Side-chain requirements of a minibinder against teleost selenoprotein W

The site on teleost selenoprotein W poses a problem of mixed chemistry. Aromatic rings lie among small polar residues, exposed backbone and positively charged arginines, so a binder must cover nonpolar surface without leaving polar groups buried and unpaired.

Target sequence: MLEKKGQKNYGVEEVTVALFSGYASRYRDLAFEIKQAVPDAVVTGRTGRPSSFEVTLNGKLIYSKLQTHGFPDTKEVVMAIQKGSSGKEVAMVQKKEKSCVVQ

Starting design, a 91-residue helical minibinder: QNLLERRRKLKEIKEMFEEMFRNEEPLNEYIAEIKRENKSEEERKEKMNKLFDDMVKDFKDELSEEELEELKEFIKRKFRKQRRKYLKKVQ

This is the structural model for those sequences.
């Protein structure tokens, strides 16, 4: 399939997280929650630049730690991915987690 | 949690890091930046050790100290191999 734009979703959501490798545990926790809510999602982690935790859904950025200066609220990201899997438009997630460890 | 569950958890964490490191270009950029920004070998060693500590610190509640050191050595080995490959390319 070469035409992802404008086509209907066939039940495969591709989620990519580009992250500073020191955030690996946070990536694992988010990936687990996504898979619980959207079992067919393909969730991939990639090493990214310092301070990054950048979540994309089907190539579209839906959360950026570089922009918000905090980790995402997990429920909001999962809801955004669920929304995208139903074919609805997905806006950028702005809500940060309630952080107990902010550096 | 029992020892068997922790060994499975360590394996899963190692596999996660392996997946994250599959794309070699970000590793090469880390290596190049550390070399460029730190002129003495002592400074480079300190910067690398801090990087590895940061990578594993969030797993302290999930792994024993022995398992944390095993994970850290696993990551060090990946970086050592990648540094050797990168340095050959720039010759």
């Amino acid at each position: 399939m070469l035409e992802k734009k404008g086509q209907k979703n066939y039940g495969v959501e591709e989620v990519t997280v580009a992250l500073f490798s020191g955030y690996a545990s946070r990536y694992r926790d988010l990936a687990f929650e996504i898979k619980q809510a959207v079992p067919d999602a393909v969730v991939t982690g990639r090493t990214g630049r310092p301070s990054s935790f950048e979540v994309t859904l089907n190539g579209k950025l839906i959360y950026s730690k570089l922009q918000t200066h905090g980790f995402p609220d997990t429920k909001e990201v999962v809801m955004a991915i669920q929304k995208g899997s139903s074919g609805k438009e997905v806006a950028m997630v702005q809500k940060k987690e309630k952080s107990c460890v902010v550096q | 949690q029992n020892l068997l569950e922790r060994r499975r958890k360590l394996k899963e964490i190692k596999e996660m890091f392996e997946e994250m490191f599959r794309n070699e270009e970000p590793l090469n950029e880390y290596i190049a930046e550390i070399k460029r920004e730190n002129k003495s070998e002592e400074e480079r060693k300190e910067k690398m050790n801090k990087l590895f500590d940061d990578m594993v610190k969030d797993f302290k509640d999930e792994l024993s100290e022995e398992e944390l050191e095993e994970l850290k050595e696993f990551i060090k080995r990946k970086f050592r191999k990648q540094r050797r490959k990168y340095l050959k390319k720039v010759q």

All structures and outcomes here reflect how a structure prediction model sees the interface, and none is a laboratory measurement. Each variant is compared with the parent, the best design up to that point. Mutations are always in the binder, and target residues are identified as such.

Met55 to Trp in helix 3, with Phe59 to Leu in the following loop, ranks lower than the starting design. Met55 originally rests on target Ser21, and Phe59 covers target Ala24, Ser25 and Arg28. The variant has no reliable pose. Tryptophan may crowd the serine, or leucine may cover too little surface.

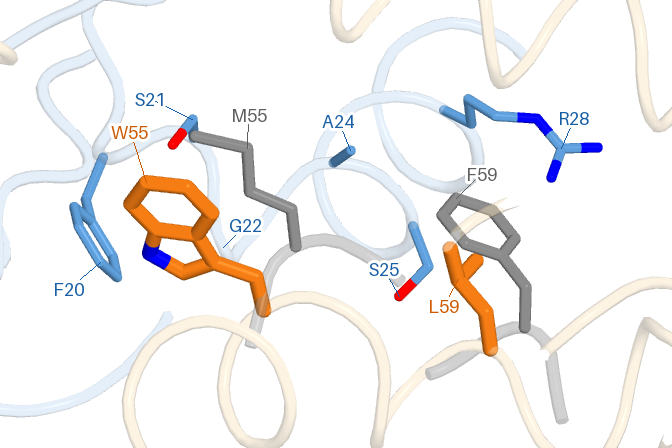
Met55 to Trp and Phe59 to Leu near target Ser21, Ala24, Ser25 and Arg28, with old side chains gray, new ones orange and target residues blue. Here and below, any dashes link polar atoms that lie close in one sampled model; the text follows the consensus of the predictions, so the two can differ.

Glu19 to Trp in helix 1, with Glu62 to Tyr in the loop after helix 3, is inferior by the score. In the parent, Glu19 grazes target Tyr27 and Val43 through Gly45, while Glu62 forms a salt bridge with target Arg28. The variant cannot be placed confidently, perhaps because tyrosine lacks the charge for that pairing.

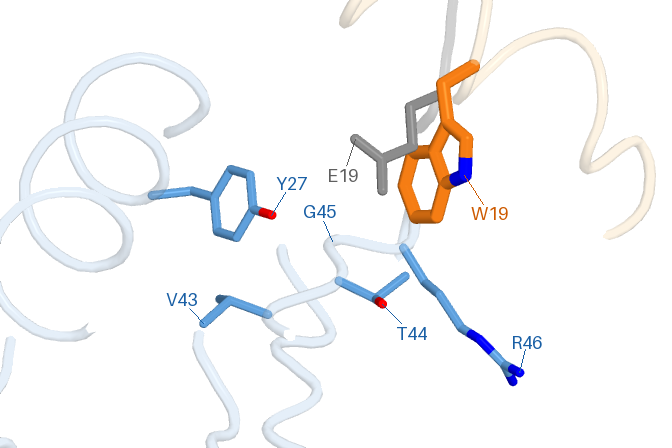
Glu19 to Trp, overlaid on the parent's pose, near target Tyr27 and Val43 through Arg46.

Pro26 to Gly in helix 2, with Leu51 to Tyr in helix 3, ranks far higher. Glycine largely gives up proline's contact with target Thr47, tyrosine keeps leucine's contact with target Phe20, and binder Asp58 now lies against target Ser25. Aromatic pairing or extra room beside the threonine could help, though neither is isolated. This variant becomes the parent.

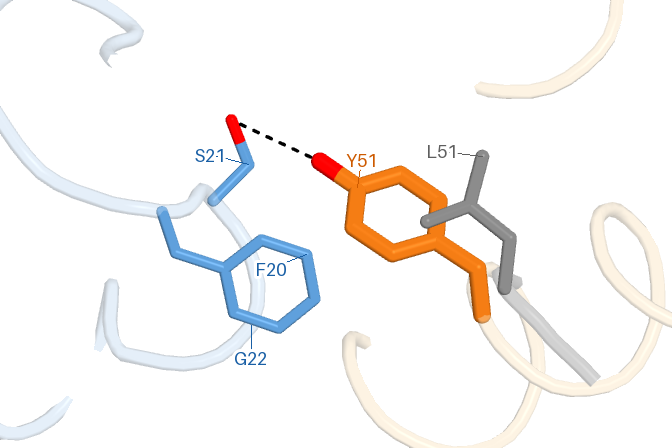
Leu51 to Tyr beside target Phe20, Ser21 and Gly22.

Glu19 to Asp, with Leu27 to Ala in helix 2, is predicted to impair binding. The shorter acid loses contact with target Thr44, and Ala27 makes a backbone hydrogen bond to target Thr47 in place of leucine's packing. Binder Met20 also loses a hydrogen bond to that threonine and its contact with target Arg46. Shortening these side chains appears to loosen the fit along the strand.

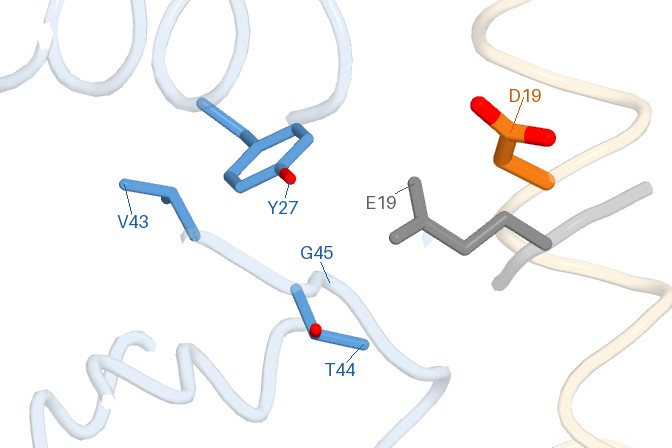
Glu19 to Asp near target Tyr27, Val43, Thr44 and Gly45.

Tyr30 to Lys in helix 2, with Glu62 to Asp, is far inferior by the score. The parent's Tyr30 lies against target Phe20 and Pro50, and the variant has no dependable pose. Lysine puts charge on a nonpolar patch, while aspartate may be too short to reach target Arg28.

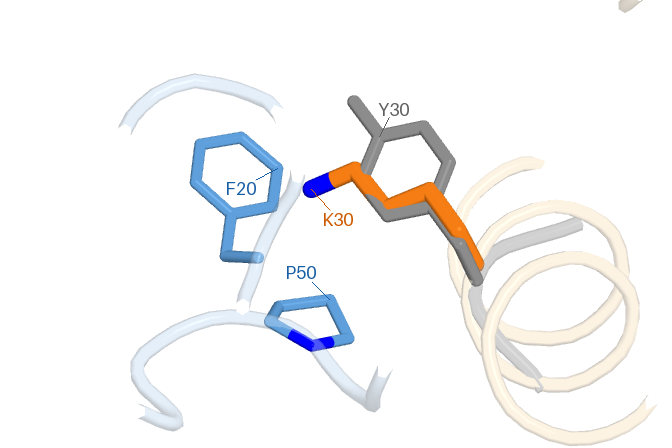
Tyr30 to Lys, overlaid on the parent's pose, beside target Phe20 and Pro50.

Asp58 to Trp and Phe59 to Gln, both in the loop after helix 3, together rank far lower. Asp58 normally hydrogen-bonds to target Ser25, and Phe59 lies over that serine and target Arg28. No clear pose emerges, plausibly because the mutations put bulk where a small acceptor fits and polarity where a ring fits.

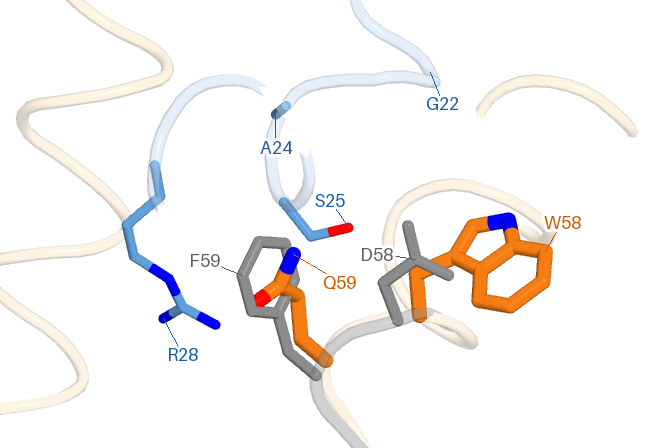
Asp58 to Trp and Phe59 to Gln, overlaid on the parent's pose, near target Ala24, Ser25 and Arg28.

Met20 to Ile in helix 1, with Glu42 to Lys in helix 3, is predicted to improve binding. Isoleucine gives up methionine's contacts with target Leu19, Ser21 and Ala24, sits along target Gly45 through Thr47, and retains the backbone hydrogen bonds to Thr47. Binder Glu19 gains hydrogen bonds to target Tyr27 and the Gly45 backbone. Position 42 makes no lasting contact, so a better fit of the branched side chain is the likelier explanation. Both mutations are carried forward.

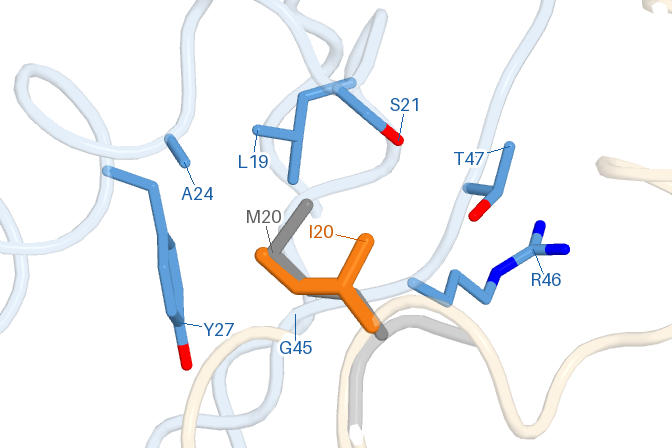
Met20 to Ile among target Leu19, Ser21, Ala24 and Gly45 through Thr47.

With Gly26 to Ser and Glu62 to Arg, the design ranks far lower. Gly26 only brushes target Thr47 in the parent, and the variant's placement is uncertain. Serine may crowd that spot, but a more evident liability is a positive charge replacing the partner of target Arg28.

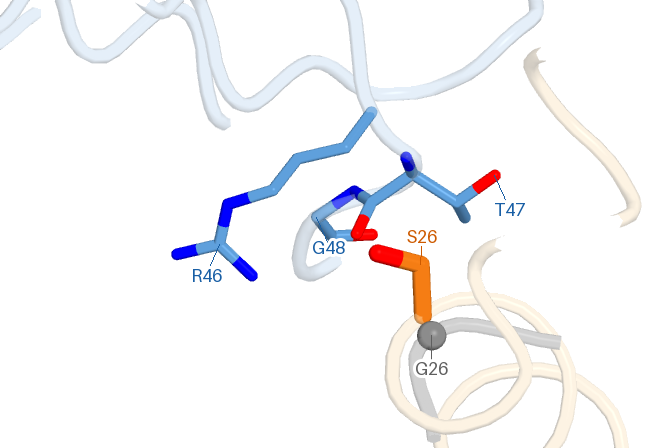
Gly26 to Ser, overlaid on the parent's pose, near target Arg46, Thr47 and Gly48.

Arg8 to Leu in helix 1, with Tyr30 to Phe, is superior by the score. Position 8 stays clear of the target. Phe30 keeps the contacts with target Phe20, Thr47 and Pro50, losing the one with Arg49 and a hydrogen bond to the Ser21 backbone. Binder Phe17, Leu27 and Tyr51 gain contacts with target Ser21, Thr47 and Pro50, respectively. Removing the hydroxyl may let the surfaces settle closer, although Leu8 could contribute indirectly. This is the new parent.

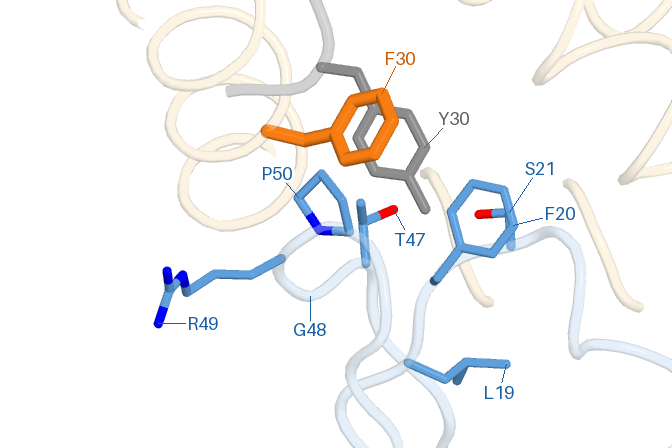
Tyr30 to Phe among target Phe20, Ser21, Thr47, Arg49 and Pro50.

Glu19 to Leu, with Glu25 to Ile in helix 2, ranks lower. Leucine cannot make glutamate's hydrogen bonds to target Tyr27 and Gly45, and binder Ile20 loses a hydrogen bond to target Thr47. Position 25 goes from grazing target Arg46 to no stable contact. The lost polar interactions probably account for the decline.

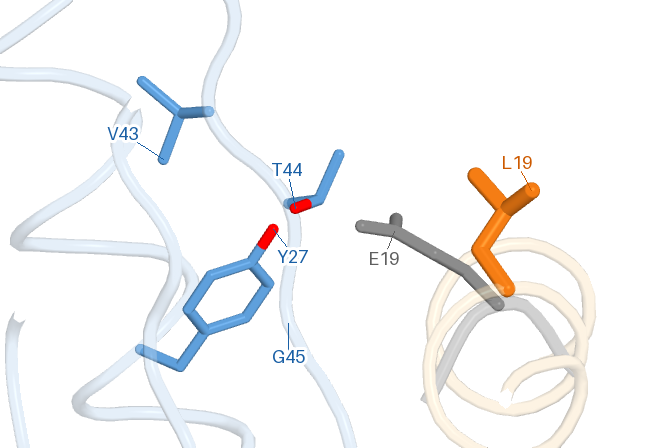
Glu19 to Leu near target Tyr27, Val43, Thr44 and Gly45.

Phe17 to Met in helix 1, with Leu27 to Ile, is predicted to impair binding. Methionine still meets target Ala24 but loses Ser21, while Ile27 remains on target Thr47. A flat ring may span these small residues better than a flexible chain does.

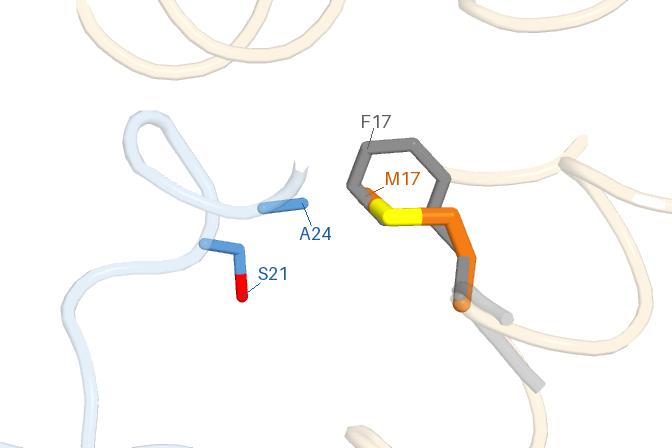
Phe17 to Met beside target Ser21 and Ala24.

Ile13 to Thr in helix 1, with Glu33 to Lys in helix 2, is far inferior by the score. Position 13 loses a marginal contact with target Arg28. Lys33 still touches target Pro50 but forfeits the salt bridge with Arg49, and binder Phe30 loses contact with target Thr47 and Pro50. Charge repulsion may be disturbing the neighboring nonpolar patch.

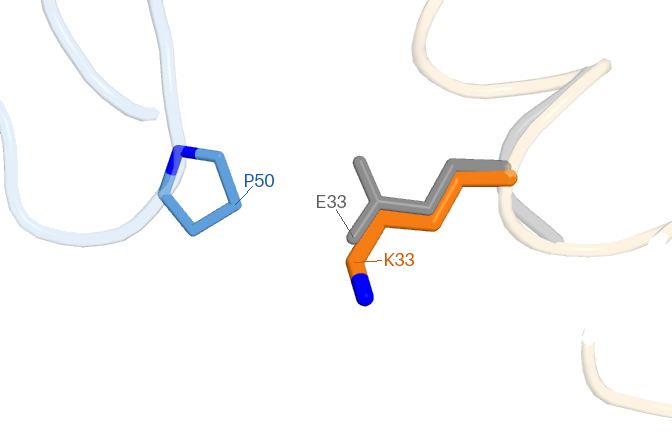
Glu33 to Lys beside target Pro50, with the parent overlaid on the variant's pose.

Phe30 to Leu, with Asp54 to Val in helix 3, ranks about level with the parent, which is retained. Both positions largely withdraw from target Phe20, but Leu30 still covers target Thr47 and Pro50, and binder Ile20 gains packing against Thr47. Nonpolar character may matter more than aromaticity at position 30.

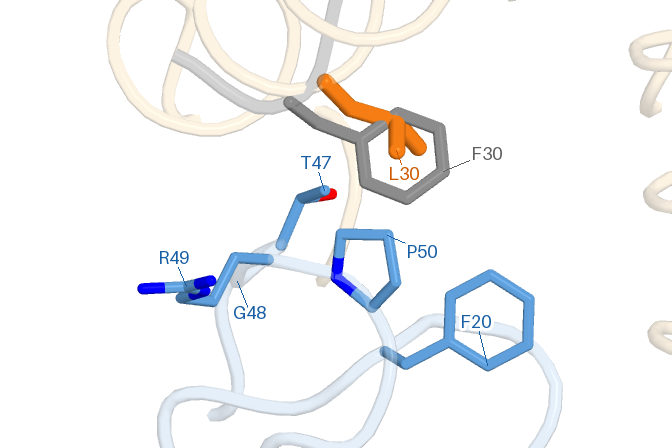
Phe30 to Leu near target Phe20, Thr47 and Pro50.

Ile20 to His, with Glu62 to Tyr, is predicted to impair binding severely, and the pose is unresolved. A polar ring may fit poorly where isoleucine lies along target Gly45 and Arg46, and tyrosine again removes the charge facing target Arg28.

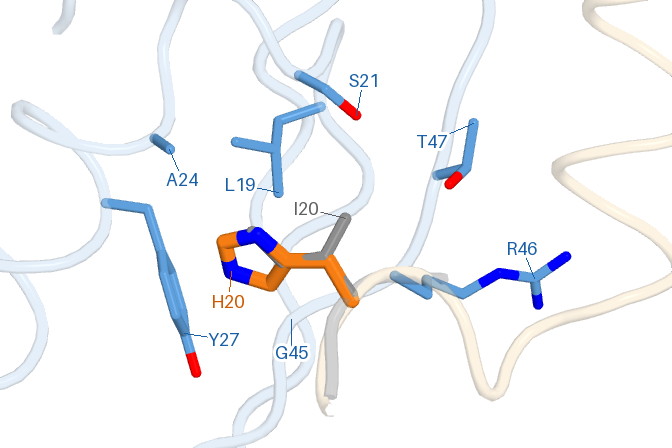
Ile20 to His, overlaid on the parent's pose, near target Ala24 and Gly45 through Thr47.

Met55 to Asn with Phe59 to Gln ranks far lower, with no trustworthy pose. The parent's side chains cover target Ser21, Gly22, Ala24, Ser25 and Arg28. Amides are costlier to strip of water and probably make poor substitutes on this surface.

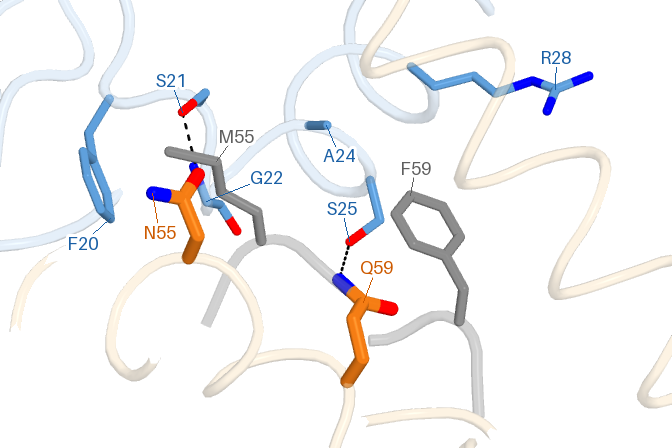
Met55 to Asn and Phe59 to Gln near target Ser21, Gly22, Ala24, Ser25 and Arg28.

Phe17 to Leu with Glu19 to Pro is far inferior by the score, and the modelled placement is unreliable. The mutations remove the ring over target Ser21 and Ala24 and the acid bonded to target Tyr27 and Gly45. Proline may also distort helix 1.

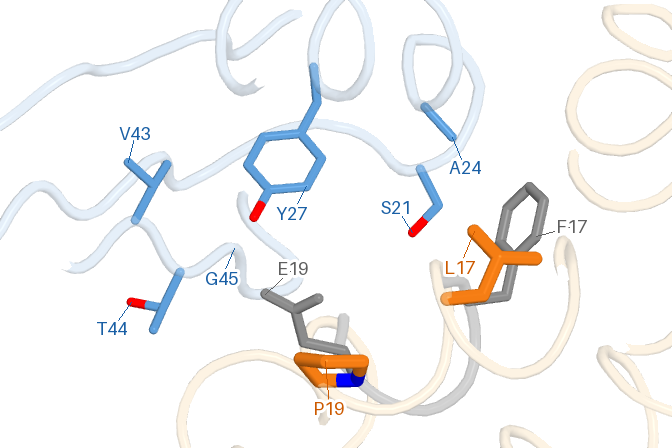
Phe17 to Leu and Glu19 to Pro near target Ser21, Ala24, Tyr27 and Gly45.

The best design overall carries Leu8, Ile20, Gly26, Phe30, Lys42 and Tyr51. It ranks far higher than the starting design, and its interface is predicted with confidence.

Final sequence: QNLLERRLKLKEIKEMFEEIFRNEEGLNEFIAEIKRENKSEKERKEKMNKYFDDMVKDFKDELSEEELEELKEFIKRKFRKQRRKYLKKVQ

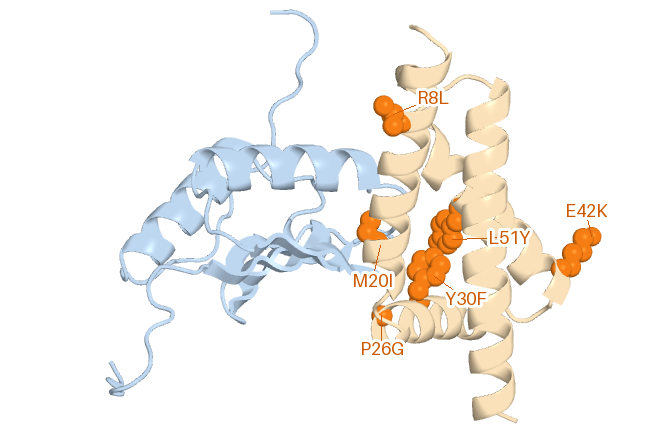
The final complex, with the target pale blue, the binder pale orange and side chains that differ from the start as orange spheres.

Because the mutations come in pairs, preferences at single positions remain inferences. The predictions favor a nonpolar core, with binder Met16, Phe17, Met55 and Phe59 covering the target from Ser21 to Arg28, Ile20 and Leu27 along the strand ending at target Thr47, and Tyr51 and a hydrophobic residue at position 30 against target Phe20 and Pro50. Glycine is favored at position 26, in combination with Tyr51.

Around this core, the predictions favor acids with matching reach: binder Glu62 for target Arg28, Glu33 for target Arg49, Asp58 for target Ser25, and Glu19 for target Tyr27 and the Gly45 backbone. They disfavor positive charge opposite the arginines, shortening or replacing these acids, exchanging Phe17 or Phe59 for nonaromatic side chains, and introducing histidine, lysine or amides into the nonpolar core.